Interviewer: The target is a bacterial MazG-like protein: MTLQETAEKTMDIRKIYHELEKKIHGKEWTSEEDALAFLTDAALIGRLVMAKEGRWPSSEESMLPSKIGECVWWLAVLAEENGLSFADCVETFLKEKEEFLKQE

The starting minibinder is: GYLSQMEKFLDELIEESNLSEKEKRQARALIEAFADVYRFLEGYLSKEKQKEFIASFVVRILIEYGLLKDEKLLQKALKFIRELEAQ

Backbone model:
């Protein structure tokens, strides 16, 4: 699946979430709420990676793959709802970083 | 404050739920991560934004853990949100 296909599927799923949010709370989440959700998931990834061996609830270990996927999802949501192309953001950064690091 | 009210409410909600023990631990891990981020940000937020963020996180828990289908838990969460927003 390409980055562009990922962004398209992300925004299709986001529409479903918006219908649920309207039914439950009477309003859709704002970009600020989406950003907070991203920060929460990113913080959890950080905690899962930094967790030491002595912390052994298996449910925490199993969260890492899903939270990585969910952070990519939030980044795509945030890009598209701010008028940016998610695919272009990722591709441009990687191209520019590679070019920079290959220079002396 | 608003965060401690949410933490108490969500702990009770999760305990009353039919979630597996694994799901309960996962939900609590997410709540703890939210609490850390919220404590970091709250000094930059108006009281209205603070309440909005708490309410949206409660809704997130309902959606992500399939709790919308439990009408009793849904009504308890809606009551919590209404009472929070009235403060």
């Amino acid at each position: 699946m390409t980055l562009q296909e990922t962004a398209e599927k992300t925004m299709d799923i986001r529409k479903i979430y918006h219908e649920l949010e309207k039914k439950i709370h009477g309003k859709e989440w704002t970009s600020e709420e989406d950003a907070l959700a991203f920060l929460t998931d990113a913080a959890l990834i950080g905690r899962l990676v930094m967790a030491k061996e002595g912390r052994w609830p298996s449910s925490e270990e199993s969260m890492l793959p899903s939270k990585i996927g969910e952070c990519v999802w939030w980044l795509a949501v945030l890009a598209e709802e701010n008028g940016l192309s998610f695919a272009d953001c990722v591709e441009t950064f990687l191209k520019e970083k590679e070019e920079f690091l290959k220079q002396e | 404050g608003y965060l401690s009210q949410m933490e108490k409410f969500l702990d009770e909600l999760i305990e009353e739920s039919n979630l597996s023990e694994k799901e309960k631990r996962q939900a609590r891990a997410l709540i703890e991560a939210f609490a850390d981020v919220y404590r970091f940000l709250e000094g930059y937020l108006s009281k209205e934004k603070q309440k909005e963020f708490i309410a949206s996180f409660v809704v997130r828990i309902l959606i992500e853990y399939g709790l919308l289908k439990d009408e009793k838990l849904l009504q308890k969460a809606l009551k919590f949100i209404r009472e929070l927003e009235a403060q």

Where do they meet?

Designer: Mainly along the binder's second and third helices. They cover the target's hydrophobic L20, I24, W29, L36 and L44, among charged residues including its E32, E33, D41, R47, K67 and E70. Every structure and outcome here is computed, not measured.

Interviewer: Binder E52 sits in helix 3, near the target's similarly charged E33. Would E52D compromise the hold?

Designer: Unlikely; the predicted hold stays about the same, so E52 remains. The aspartate forms a salt bridge with target K27, but its charge still faces E33.

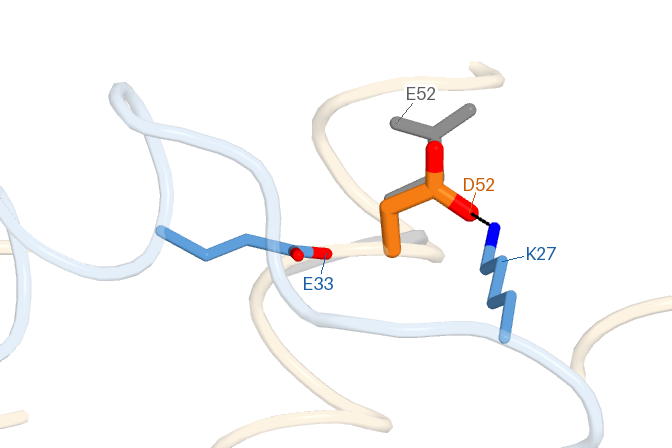
E52D near target K27 and E33, with the old side chain gray, the new one orange and target residues blue. In every panel, a dashed line is a polar contact in that particular model; only those that persist from model to model count as bonds in the text.

Interviewer: Binder K49, in helix 3, pairs with target E32. Does K49R keep, gain or lose binding?

Designer: It likely keeps it, and lysine stays. Arginine reaches both target E32 and E33, while binder S56 loses touch with E33, perhaps an even trade.

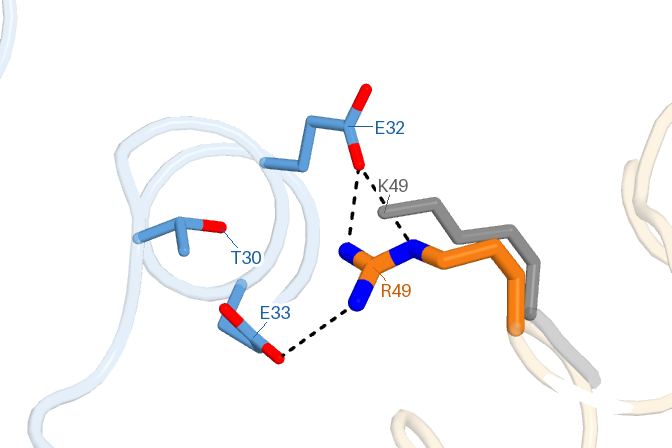
K49R with target T30, E32 and E33.

Interviewer: Binder L30, in helix 2, grazes target T40, D41, L44 and K67. Claim: L30R beats the running best. Agree?

Designer: Disagree; predicted binding is worse. Arginine pairs with target D41 and E70 but approaches the positive K67. Binder R60 loses its bridge to D41, and binder E64 its bridge to K67, so the newcomer seems to disrupt an existing charge network.

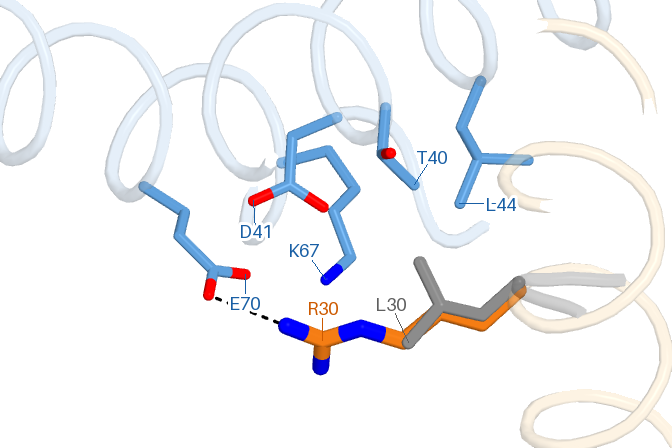
L30R with target T40, D41, L44, K67 and E70.

Interviewer: Binder S56, in helix 3, rests against target W29 and E33. After S56W, does binding go down?

Designer: Yes, in the prediction. Tryptophan keeps those neighbors and adds target L36 and A37, but its bulk may crowd a spot that suits serine.

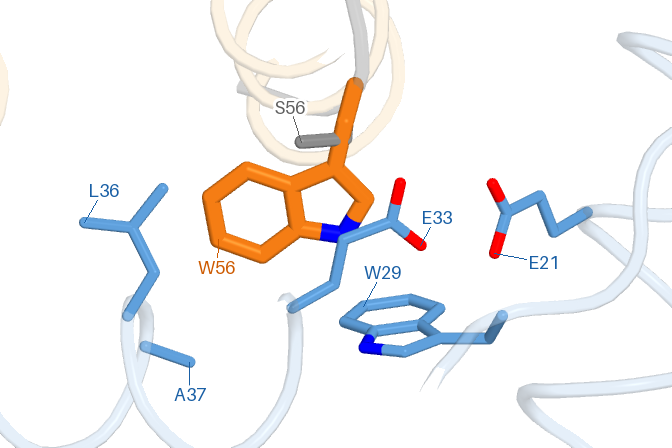
S56W with target E21, W29, E33, L36 and A37.

Interviewer: Take R25H, E52L, F53M and E64P together. Binder R25 brushes target S59, E52 neighbors target E33, F53 covers target E32, E33 and L36, and E64 pairs with target K67. Would these weaken the hold?

Designer: Yes, probably. H25 makes little contact, L52 meets target E33, and M53 retains only target L36. Proline removes the K67 bridge and may distort helix 3, though no single substitution can be blamed.

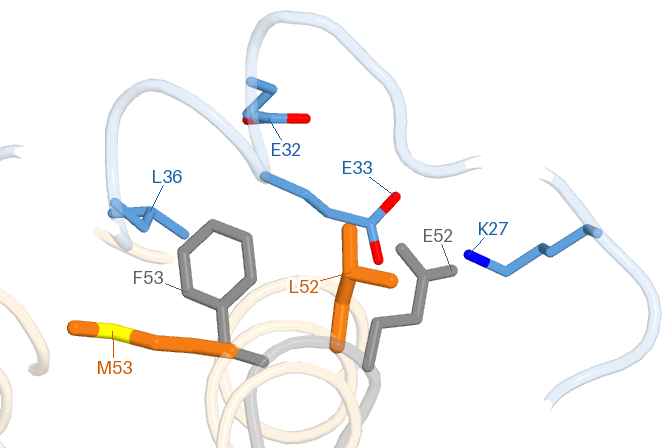
F53M and E52L with target K27, E32, E33 and L36.

Interviewer: In helix 2, binder R25, A29 and L30 touch lightly, with A29 near target L44, E60 and M63. What is expected from R25G, A29V and L30E?

Designer: A likely loss of binding. V29 contacts target E60, and E30 pairs with target K67 but sits beside the negative D41. That repulsion could contribute, as could glycine loosening the helix.

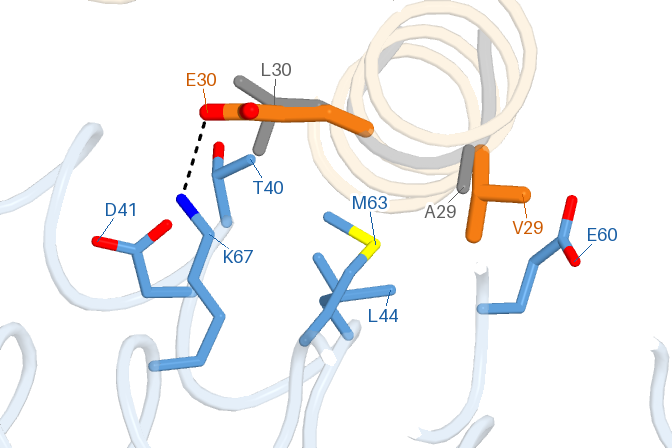
L30E and A29V with target T40, D41, L44, E60, M63 and K67.

Interviewer: Binder E32 holds target R47 through a salt bridge and a backbone hydrogen bond. Binder R25, L41 and I81 skim target S59, L36 and H25, respectively. Claim: R25F, E32Q, L41V and I81E improve binding.

Designer: Disagree; it is modelled as weaker. Q32 merely leans against target R47, the other replacements hardly engage, and binder E85 loses its hydrogen bond to target H25. The missing polar links may explain it.

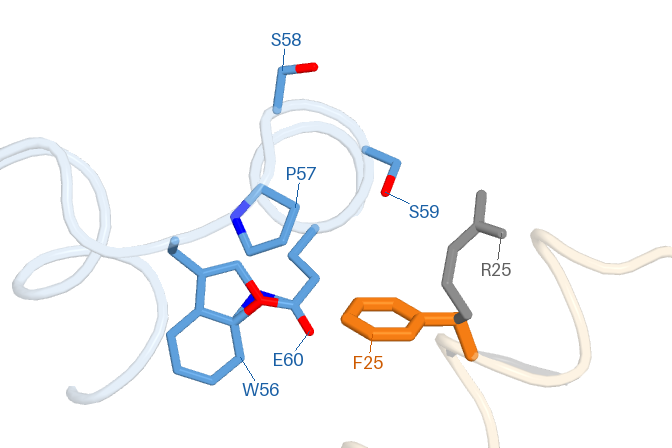
R25F with target W56, P57, S58, S59 and E60.

Interviewer: Binder F34, in helix 2, lies against target L36, while binder K22 grazes target S62, and A29 and I81 also touch lightly. With K22T, A29S, F34W and I81R, does binding drop?

Designer: It is predicted to. W34 extends to target T40, S29 gains a backbone hydrogen bond with target R47, and R81 meets target H25. However, binder D36 loses its bridge to R47 and binder E85 its bond to H25, possibly outweighing the additions.

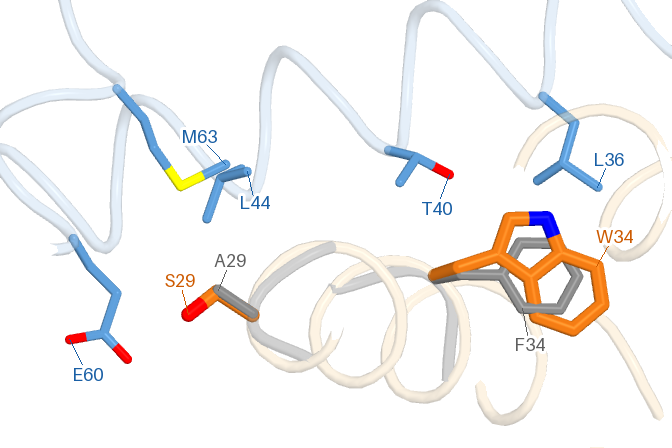
A29S and F34W with target L36, T40, L44, E60 and M63.

Interviewer: Binder D36 pairs with target R47, E52 faces target E33, and loop residue L68 contacts target I24. Would D36P, E52S and L68A compromise the hold?

Designer: Unlikely; it probably tightens, and this becomes the running best. P36 gives up the bridge and A68 only brushes target I24, but S52 replaces repulsion with a hydrogen bond to target E33. Binder L30 and A33 also settle against target T40 and A43. Relieving the repulsion is a plausible reason, although the substitutions come together.

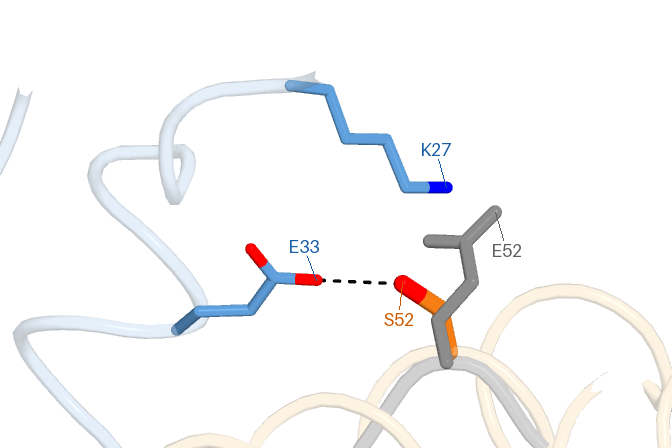
E52S with target K27 and E33.

Interviewer: In this new design, binder K49 still pairs with target E32. Does K49R keep, gain or lose binding here?

Designer: It likely keeps it, so lysine stays. Arginine makes the same bridge, suggesting either positive side chain serves.

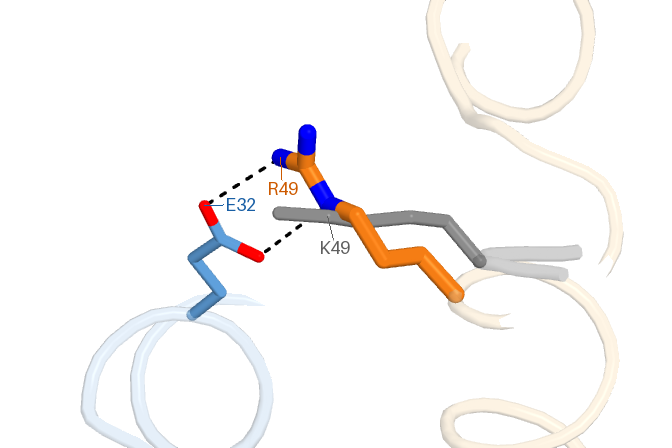
K49R with target E32.

Interviewer: Binder Q26 contacts target M63, F34 contacts target L36, K49 pairs with target E32, and L62 skims target I24. Claim: Q26K, F34I, K49E and L62W make a better binder.

Designer: Disagree; the prediction is far worse, with no reliable placement of the binder and so no contacts to interpret. Putting glutamate beside the target's acidic E32 and E33 is one suspect.

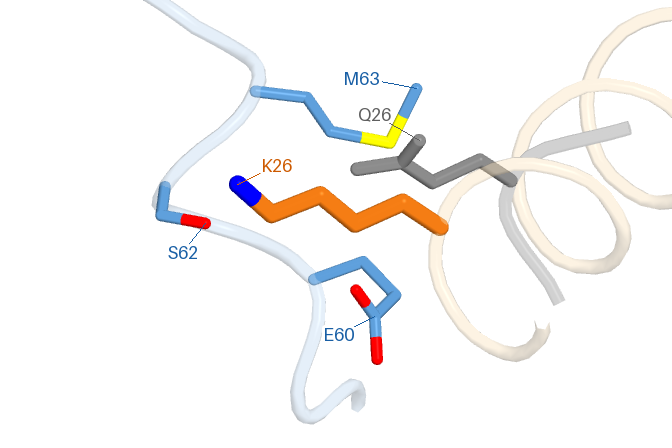
Q26K with target E60, S62 and M63.

Interviewer: Now F34W alone, replacing the binder's ring against target L36. Does binding go down?

Designer: Yes, as modelled. Tryptophan keeps L36 and reaches target T40, but binder L30 loses T40 and binder A33 loses target A43. The larger ring may displace its neighbors.

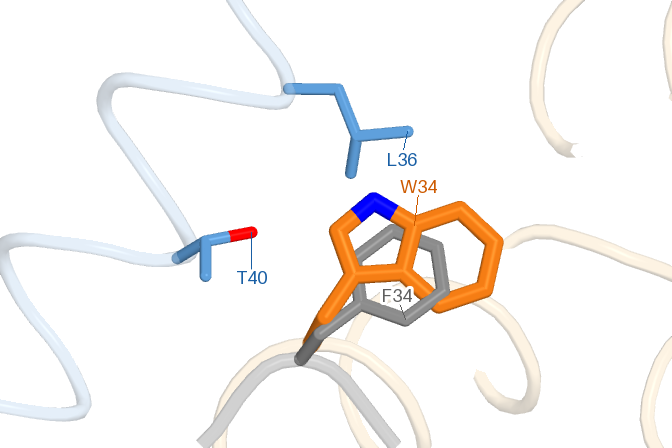
F34W with target L36 and T40.

Interviewer: Binder R60, in helix 3, lies against target W29 and bridges target D41 and E70. Would R60S weaken the hold, combined with Q26R and F34S at the contacts with target M63 and L36?

Designer: Yes, probably. R26 keeps target M63, but S34 trades target L36 for T40, and S60 retains only target W29. Losing both salt bridges and the aromatic contact could each be costly.

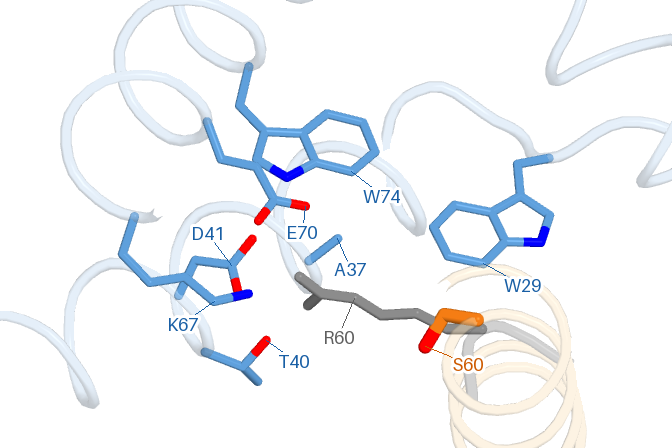
R60S with target W29, A37, T40, D41, K67, E70 and W74.

Interviewer: Binder K22 and F57 graze target S62 and T40, while F34 and K49 meet target L36 and E32. What is expected from K22P, F34L, K49R and F57E?

Designer: A large predicted loss, with no trustworthy binding arrangement. K49R alone is tolerated, so suspicion falls on the others. Proline may disturb helix 2, and glutamate puts a charge in a hydrophobic residue's place.

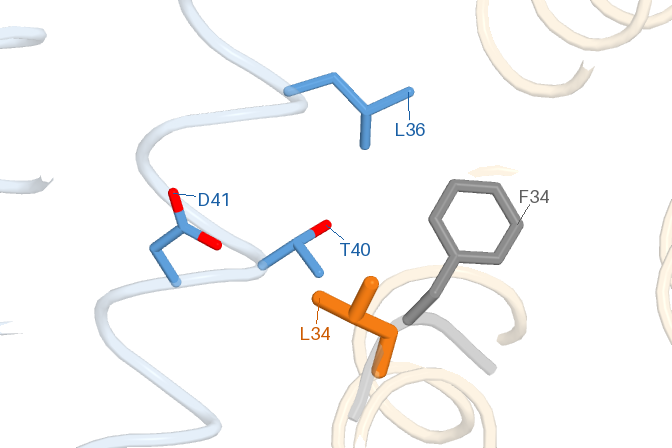
F34L overlaid on the earlier design's pose, with target L36, T40 and D41.

Interviewer: Binder F57, in helix 3, only brushes target T40. Claim: F57M beats the running best.

Designer: Agree; it is predicted to bind better and is carried forward. Methionine has no consistent target contact, so its own contacts don't explain the gain. Binder K49 adds links to target T30 and E33, perhaps because the flexible side chain lets the helix settle differently.

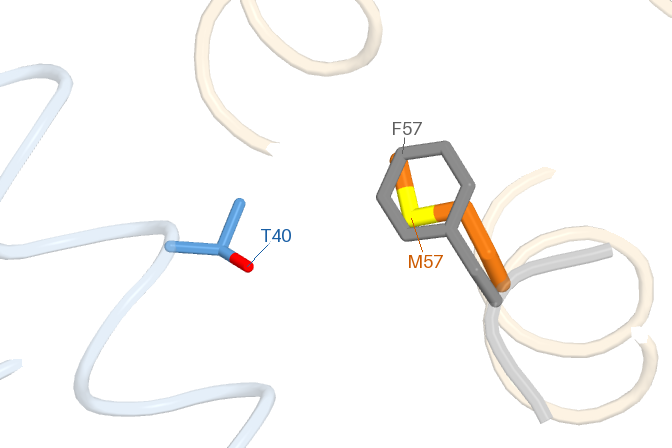
F57M with target T40.

Interviewer: Binder Q26, in helix 2, rests against target M63. After Q26E, does binding fall?

Designer: No, the prediction stays level and glutamine remains. Similarly shaped glutamate keeps the contact, so the charge apparently matters little.

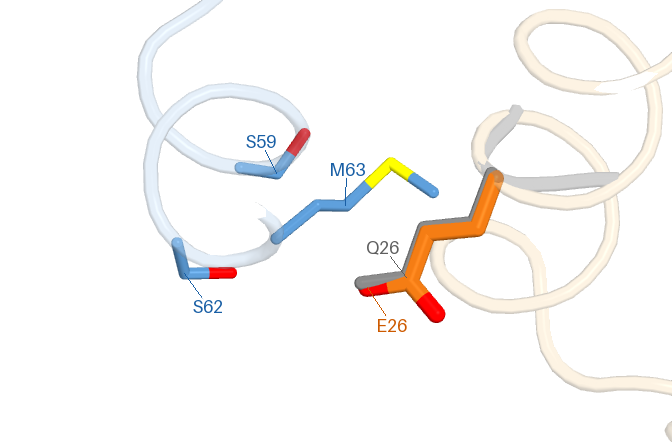
Q26E with target S59, S62 and M63.

Interviewer: Binder E32 holds target R47, and F53 covers target E32, E33 and L36. Binder A68 now contacts target I24, which L74 in helix 4 grazes. Would E32D, F53M, A68Y and L74W compromise the hold?

Designer: Unlikely; it probably tightens, making this the running best. D32 keeps the backbone hydrogen bond with target R47 but not the salt bridge, and M53 retains target E32 and L36. Y68 lies against target I24, while binder W74 covers target K23 and I24 and hydrogen-bonds to the I24 backbone. That aromatic cover may outweigh binder K49 losing target T30 and E33, though no substitution is isolated.

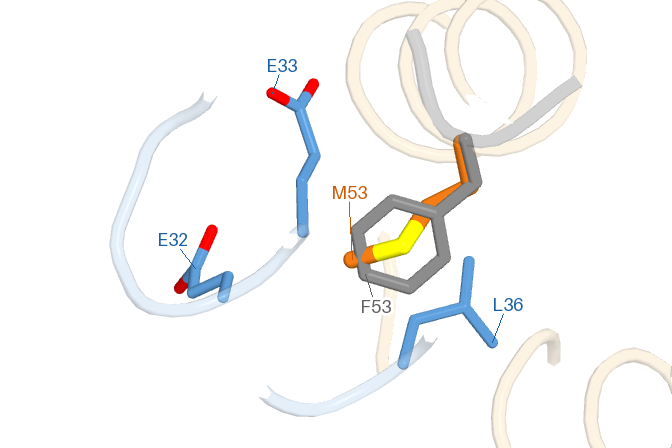
F53M with target E32, E33 and L36.

Interviewer: Which design is best overall?

Designer: That last one, predicted to bind far better than the start, with a confidently modelled interface. It carries E32D, D36P, E52S, F53M, F57M, L68Y and L74W: GYLSQMEKFLDELIEESNLSEKEKRQARALIDAFAPVYRFLEGYLSKEKQKSMIASMVVRILIEYGLYKDEKLWQKALKFIRELEAQ

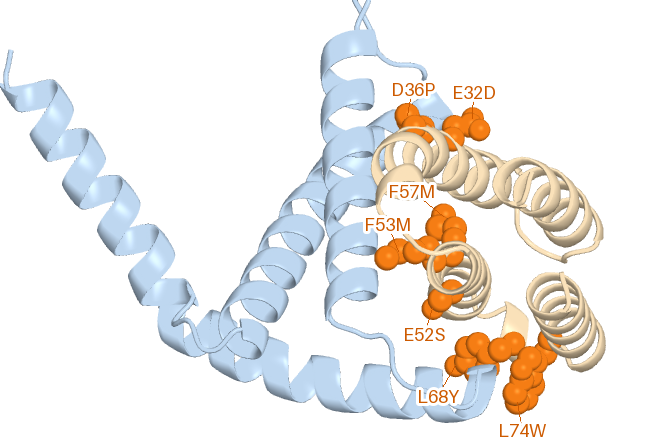
The final complex, with the target pale blue, the binder pale orange and side chains differing from the start as orange spheres.

Interviewer: What does this target want from a binder?

Designer: The predictions favor hydrophobic cover on two patches: binder F34 and M53 against target L36, and binder I63, Y68 and W74 around target I24. Polar residues complete the interface, with binder R60 bridging target D41 and E70, lysine or arginine at 49 facing target E32, neutral S52 bonding to target E33, and binder D32 bonding to target R47. Methionine is preferred over phenylalanine at binder position 57.

They disfavor tryptophan at binder positions 34 and 56 and a charge at 30, although the evidence against glutamate there comes from a combined design. Extra contacts are not enough, especially when they come at a neighbor's expense.